Changes to an antibody Fv against a DUF2846 protein

The target is a DUF2846 domain-containing protein from Alphaproteobacteria: MRVSSIAVLLMLGLAACEGSNVAMAPPGQDIAGKQFAPPPPGMGAVYFVNPSTASPVLNVTANGQEIGRLGTQTWMRTELAAGPYTLRCRGGGSANAMNMEIAPGNIRYVDVQMLPGQYVCSIRETDPGSGQAAVMSGSRAAQY

The starting Fv, with its heavy and light chains each numbered sequentially, is: VH: QVQLQESGAEVMKPGASVKISCKATGYPFKKPLLEWMKQRPGGGLEYIGEIDRLINIGYYNEKFKGKATFTADTSSNTAYMQLSSLTSEDSAVYYCARTYNVNFYWGQGTTLTVSS VL: DIELTQSPATLSVTPGDSVSLSCRASQSLSKMLHWYQQKSHEPPRLLIKYISKLVSGIPSRFSGSGSGTDFTLSINSVETEDFGMYFCGQSYGVWYTFGGGTKLEIK

This is the structural model for those sequences.
């Protein structure tokens, strides 16, 4: 009921029509993020992407700041001040981390998923081509 | 603006279980992660783990798997940590907290004393 | 887990003295080493983040330095409100970890 529930869809309206196991962003934000626009001055942008076709809920944080939750075939974009980051995933009872230095103007792509046969969420930087493909084939999740 | 109010001090016997609560006000539930810490007398802090309060799933440091169990009640905006099979090593102050930009926003702490 | 070892365990000083507190990590932390102060009956507060970045509102007599695995917190001309516990903490790994602390006490 609640994972694929109409109640979740009703709470978020437009985003819920894609049947995701997380709350969805409004369609306008999905369209905007798919433009891959440069970040504001002094900042970088990070796309967190989960291309998996079946995924538990994965929480993502950057230096303890909650970014949002990824589910099946979803993504998020956040803009972060330039500087050092520890990015963390949590899901399926597991946690993992990676480190990243963000420069002004950077657009970075981070793959976050529970890989088949694994008990620990995977979080790793991916190439822009793979990252953009995951964004274009997925839907934007709501962010905090 | 975030306020985390923990339950009061507890005195327990070895082998018992205890449940410590952490009520959040001013902390929006849509940011679901809440963290737990342990501090023994004169000692440093130990990160126990965190709970996603919206889906009621805990993520535990390996050292505390089997010792600590996290739950949350969304209707009361309250998180709980249960500590099982208490020993004198569990005597400590326990904090709930929220992290932002490597700063921690703490509850006032709950003192647990385990003695015969 | 990443271990942080602080020394000394206790520093006994007179107000006006300058002190340095040491923190050693079991592995390189990049810039992800932070310093916290804890006064009696209070939770810790952040003083310095990312080795040397002074947090807004913290007096300039506090400074941090170091790299790799060796880090130092310095207090120039200790004031009476500075007595208490000092912890290093790391945010590099999957789990936050903290040192055992250095107690700064009046001589």

Nothing here comes from a measurement; every structure and every effect on binding is a computed prediction.

1. Where does a mutant with I to Y at heavy position 55 and Y to E at heavy position 100 land relative to the starting design? Above it in predicted binding. In CDR-H2, heavy I55 rests against target V57, whereas the longer Y55 lies against target R69 and hydrogen bonds to the backbone of target N21. Tyrosine plausibly suits this spot because it offers both a flat ring for the arginine and a hydroxyl. In CDR-H3, heavy Y100 packs against target Q65, which E100 only grazes. Neither change can be credited alone, and both carry forward in the new parent, the design on which further changes are made.

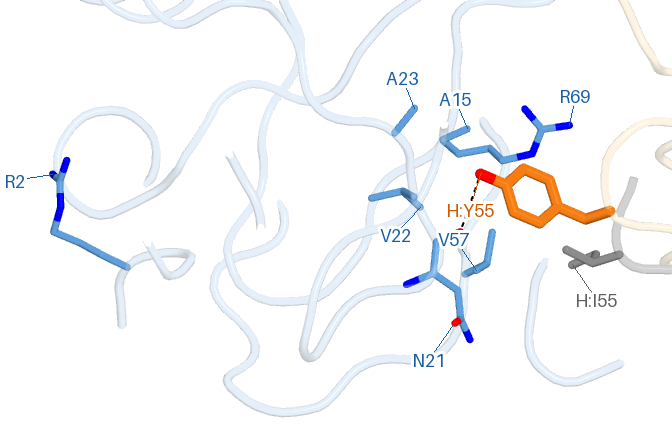
I to Y at heavy position 55, with the old side chain gray, the new one orange, and target residues including N21, V57 and R69 blue. In every panel, a dashed line is a polar contact in that particular model; the text goes by what most predictions agree on, which may be fewer bonds.

2. Which direction does affinity move with K to I at heavy position 30? Nowhere much; it is predicted to stay put. This CDR-H1 residue only brushes target Y144, as either lysine or isoleucine. With so little contact, trading a charge for a hydrophobic branch seems to matter little. The parent keeps heavy K30.

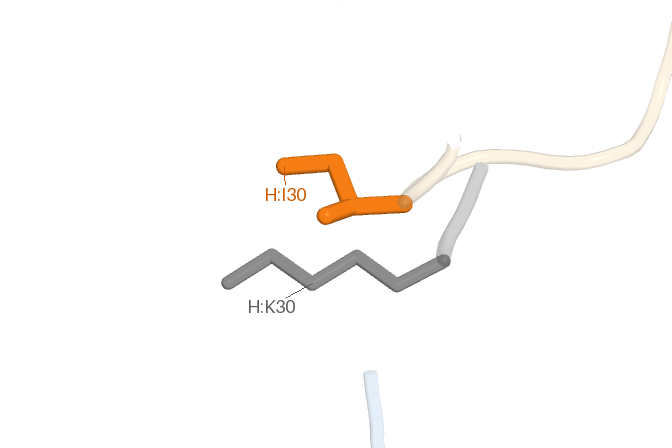
K to I at heavy position 30, with no target residue near enough to be drawn.

3. Suppose K to I at heavy position 31 and Y to R at light position 50 are introduced. What happens to binding? It is predicted to weaken sharply. The Fv docks differently: heavy K31 lies against target E66 in the parent, but I31 only skims target G93. Light Y50 hydrogen bonds to target N63, while R50 finds no lasting partner. Losing either contact could unsettle the original arrangement, and both changes are dropped.

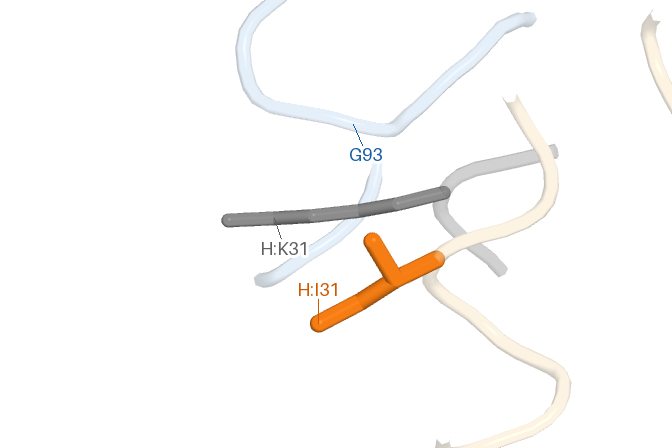
K to I at heavy position 31 near target G93, with the parent laid onto the mutant's pose.

4. Will Y to N at heavy position 55 and Y to W at light position 96 let the binder engage the target more strongly? No, far less strongly, by prediction. The short heavy N55 loses the hydrogen bond to target N21 and hardly reaches target V57 and R69. Light Y96 both packs against and hydrogen bonds to target R88, but W96, bulkier and without a hydroxyl, holds no stable contact. The backbone bond from light Y92 to target N99 also disappears. Either replacement could be responsible, and the parent keeps both tyrosines.

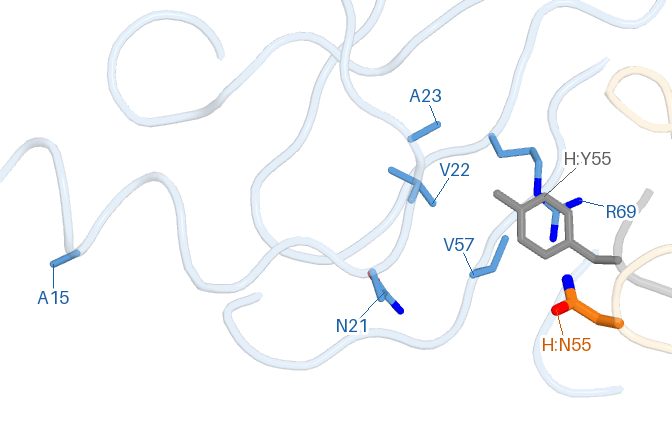
Y to N at heavy position 55, among target residues including N21, V57 and R69.

5. Does binding survive Y to F at heavy position 55 and M to V at light position 32 intact? No, it is expected to fall steeply. The mutant cannot be placed reliably on the target, so its contacts are unknown. Phenylalanine lacks the hydroxyl that probably links heavy Y55 to target N21, and valine may be too short to cover target P84, Y85 and T86 as the flexible light M32 does. The two effects cannot be separated, and the parent stands.

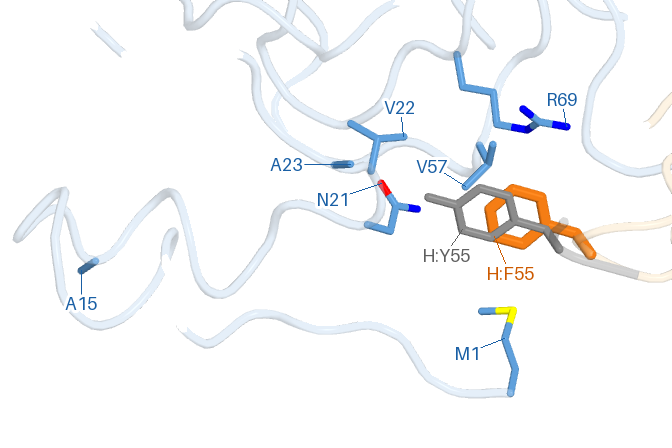
Y to F at heavy position 55, with target N21, V57 and R69 among the residues shown.

6. Do T to R at heavy position 99 and E to P at heavy position 100 make the Fv bind better? No, it is predicted to bind much worse. In the parent, heavy T99 and E100 make only glancing contact with target G64 and Q65, respectively, which does not explain so large a loss, and the mutant has no dependable docked structure. Arginine's bulk or proline's rigidity may distort CDR-H3, where heavy N101 and V102 pair with the backbone of target N63. Neither change is kept.

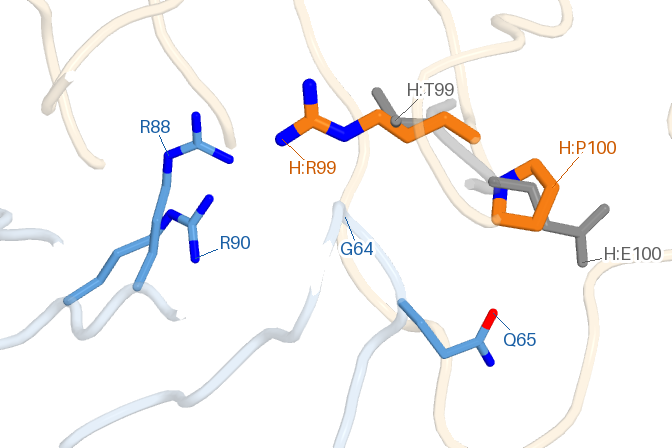
T to R at heavy position 99 and E to P at heavy position 100, laid onto the parent's pose beside target G64, Q65, R88 and R90.

7. Where does a mutant with E to D at heavy position 50 and Y to L at heavy position 59 land relative to the parent? Far below it in computed binding. Heavy E50 forms a salt bridge with target R90, and heavy Y59 lies over target R90 and G91. How the mutant sits is uncertain. Aspartate keeps the charge but may not reach the arginine, while leucine gives up the broad ring, so either could be costly. The parent is unchanged.

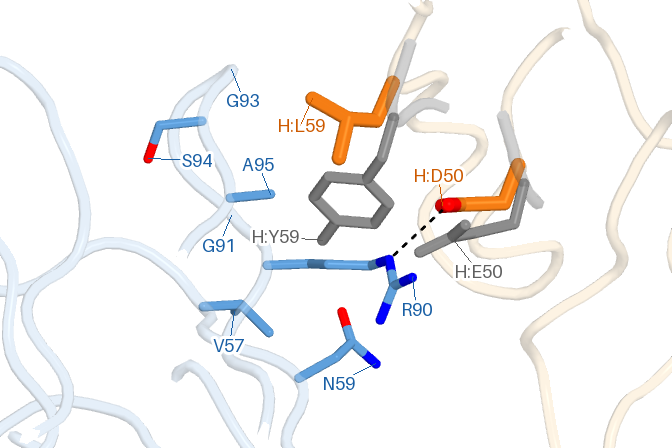
Y to L at heavy position 59 and E to D at heavy position 50, with target residues including R90, G91 and G93.

8. Which way does affinity move with E to S at heavy position 100? It stays about level in the prediction. Heavy E100 grazes target Q65, and S100 touches target N63 just as lightly. This suggests that the first mutant's gain does not depend on a negative charge here. Heavy E100 remains in the parent.

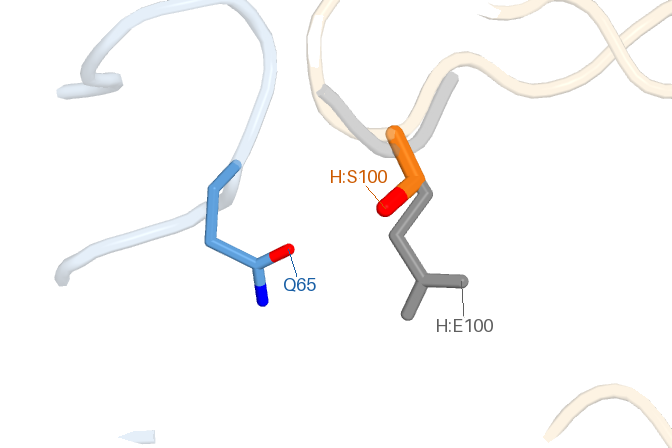
E to S at heavy position 100, beside target Q65.

9. Suppose the Fv takes T to I at heavy position 99 and G to S at light position 93. What happens to binding? It is predicted to improve. Heavy T99 scarcely meets target G64, whereas I99 packs against it; a glycine leaves the backbone exposed, and a slightly larger nonpolar side chain may cover it well. Light S93 keeps the backbone hydrogen bond that light G93 makes to target R88 and might stiffen CDR-L3. The share of each change is unknown, and both enter the new parent.

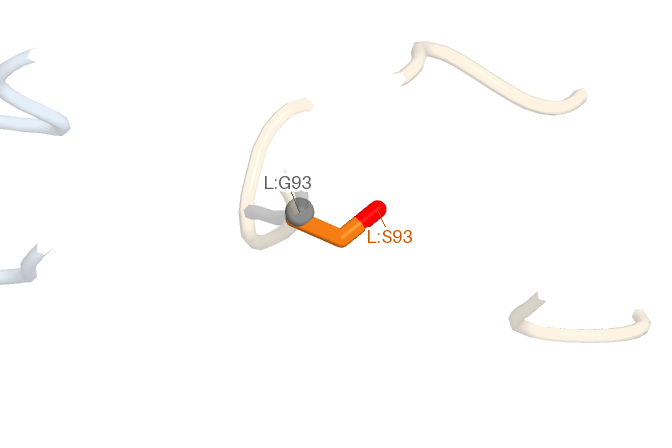
G to S at light position 93, with no target residue close enough to show.

10. Will Y to T at heavy position 59 let the binder hold the target more strongly? No, less strongly, as modelled. Heavy Y59 spans target R90, G91, G93 and S94, of which T59 retains only S94. Farther off, light K31 loses its salt bridge to target E101, and light M32 and Y50 lose their packing on target T86 and P84, respectively. New contacts from heavy L33 to target N59 and light Y92 to target N99 apparently fail to compensate. The large ring seems to suit this glycine-rich turn, and the parent keeps it.

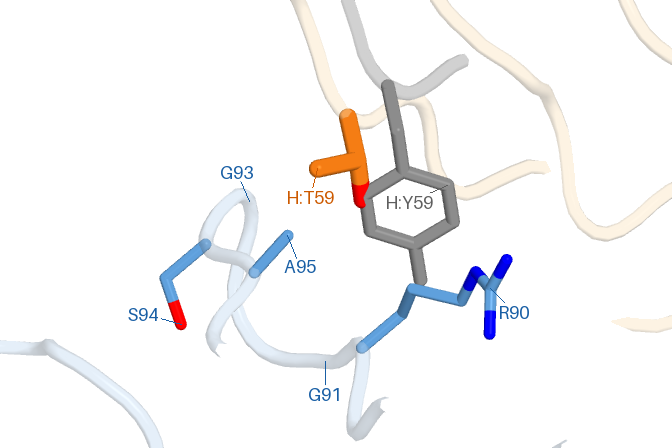
Y to T at heavy position 59, with target R90, G91, G93, S94 and A95.

11. Does binding come through K to H at heavy position 31 and Y to Q at light position 92 intact? No, predicted binding drops a long way. In the parent, heavy K31 leans on target Y144, while light Y92 packs against target N99 and bonds to it through the backbone. The mutant yields no trustworthy placement. Loss of the long lysine chain or of the tyrosine ring may be the cause, and both changes are discarded.

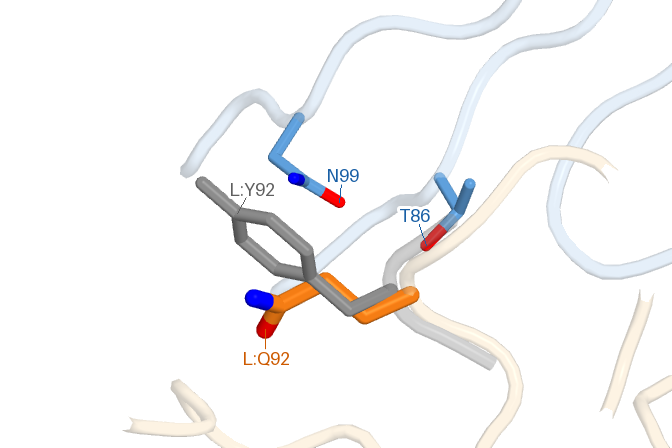
Y to Q at light position 92, next to target T86 and N99.

12. Does Y to F at light position 50 make the Fv bind better? Yes, predicted binding goes up. Light Y50, in CDR-L2, hydrogen bonds to target N63 and rests on target P84. Light F50 gives up that bond and packs against both residues, and heavy V102 now packs against target N63 too. The ring appears to be the useful part, and removing its hydroxyl may allow a closer fit. This mutant becomes the parent.

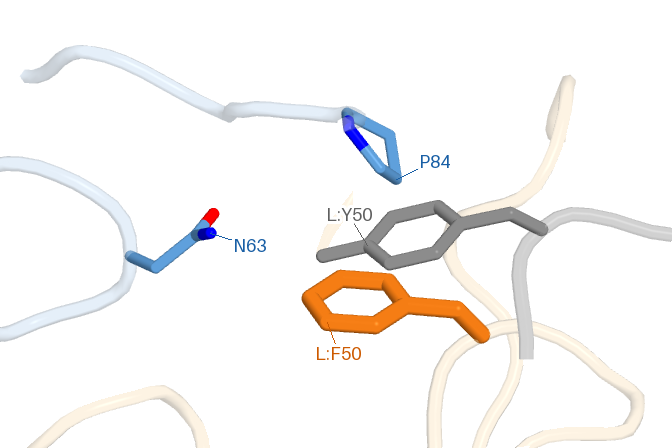
Y to F at light position 50, with target N63 and P84.

13. Where does a mutant with L to H at heavy position 33 and Y to D at light position 92 land against the parent? Far below it in predicted affinity. Heavy H33 keeps leucine's contacts with target N59 and E66 and adds hydrogen bonds to both, but no longer packs on target R90. Heavy P32 gains contact with target E66. Light D92 hydrogen bonds to target N99 but loses the tyrosine's packing and backbone bond. The new polar bonds may not repay the lost packing and the cost of shedding water, though neither change is tested alone. The parent stays.

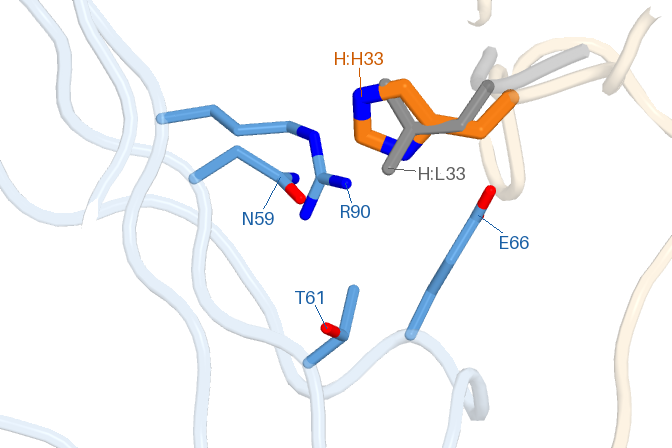
L to H at heavy position 33, with target N59, T61, E66 and R90.

14. Which direction does affinity take with K to D at heavy position 30 and S to E at light position 91? Steeply downward, in the prediction. In this parent, heavy K30 packs against target Y144 and makes a backbone hydrogen bond to it, while light S91 makes backbone bonds to target T86 and R88. Neither acidic replacement keeps a steady contact. The Fv shifts, also breaking the contacts of heavy K31 with target Y144 and light K31 with target P84, and the bond from light Y92 to target N99. Glutamate may be too large for so close an approach, but the aspartate could contribute. Neither carries forward.

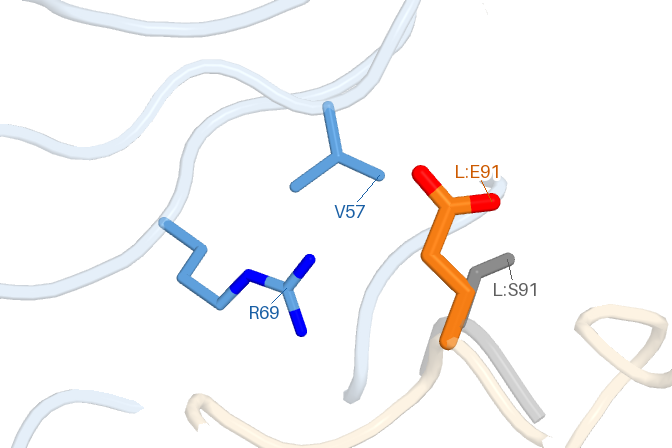
S to E at light position 91, with the parent laid onto the mutant's pose and target V57 and R69 drawn.

15. Suppose Y to H is introduced at heavy position 27. What happens to binding? Little change is predicted. Heavy Y27 hydrogen bonds to target E66, and H27 has no persistent contact, but heavy P32 gains packing against that same glutamate. The bond may be worth little, or the new packing may offset its loss. The parent keeps heavy Y27.

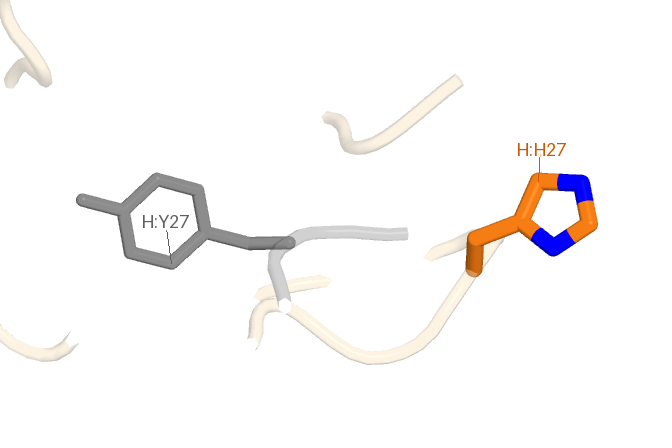
Y to H at heavy position 27, with the parent laid onto the mutant's pose and no target residue within drawing range.

Which design is best overall? Mutant 12, which carries heavy Y55, I99 and E100 with light F50 and S93. It is predicted to bind far better than the starting Fv, and its interface is modelled with confidence. Its sequence is: VH: QVQLQESGAEVMKPGASVKISCKATGYPFKKPLLEWMKQRPGGGLEYIGEIDRLYNIGYYNEKFKGKATFTADTSSNTAYMQLSSLTSEDSAVYYCARIENVNFYWGQGTTLTVSS VL: DIELTQSPATLSVTPGDSVSLSCRASQSLSKMLHWYQQKSHEPPRLLIKFISKLVSGIPSRFSGSGSGTDFTLSINSVETEDFGMYFCGQSYSVWYTFGGGTKLEIK

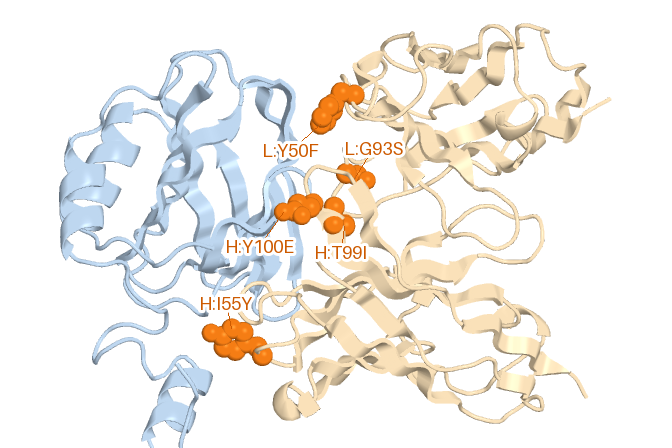
The whole final complex, with the target pale blue, the binder pale orange, and side chains that differ from the start as orange spheres.

What does this target want from a binder? The predictions favor backbone hydrogen bonds surrounded by aromatic and nonpolar packing. Heavy N101 and V102 pair with target N63, heavy L33 bonds to target E66, and light positions 91 to 94 bond to target T86, R88 and N99. The clearest side-chain preferences, each from a single change, are tyrosine over threonine at heavy 59, across the target turn from R90 to S94, and phenylalanine over tyrosine at light 50, against target N63 and P84.

Paired changes give less certain support to the rest. The target's arginines are met by heavy Y55 at R69, light Y96 at R88 and the long acidic heavy E50 at R90. Nonpolar side chains suit heavy 33, heavy 99 and light 32, a small residue suits light 91, and a ring suits light 92. Heavy 27, 30 and 100 each tolerate the one replacement tried alone.

The predictions argue against shortening the side chains around target R90, putting arginine and proline together at heavy 99 and 100, and trading packing for extra polar bonds. Replacing heavy K31 or adding acidic residues to CDR-L3 also looks risky, since every mutant that does so is predicted to bind much worse.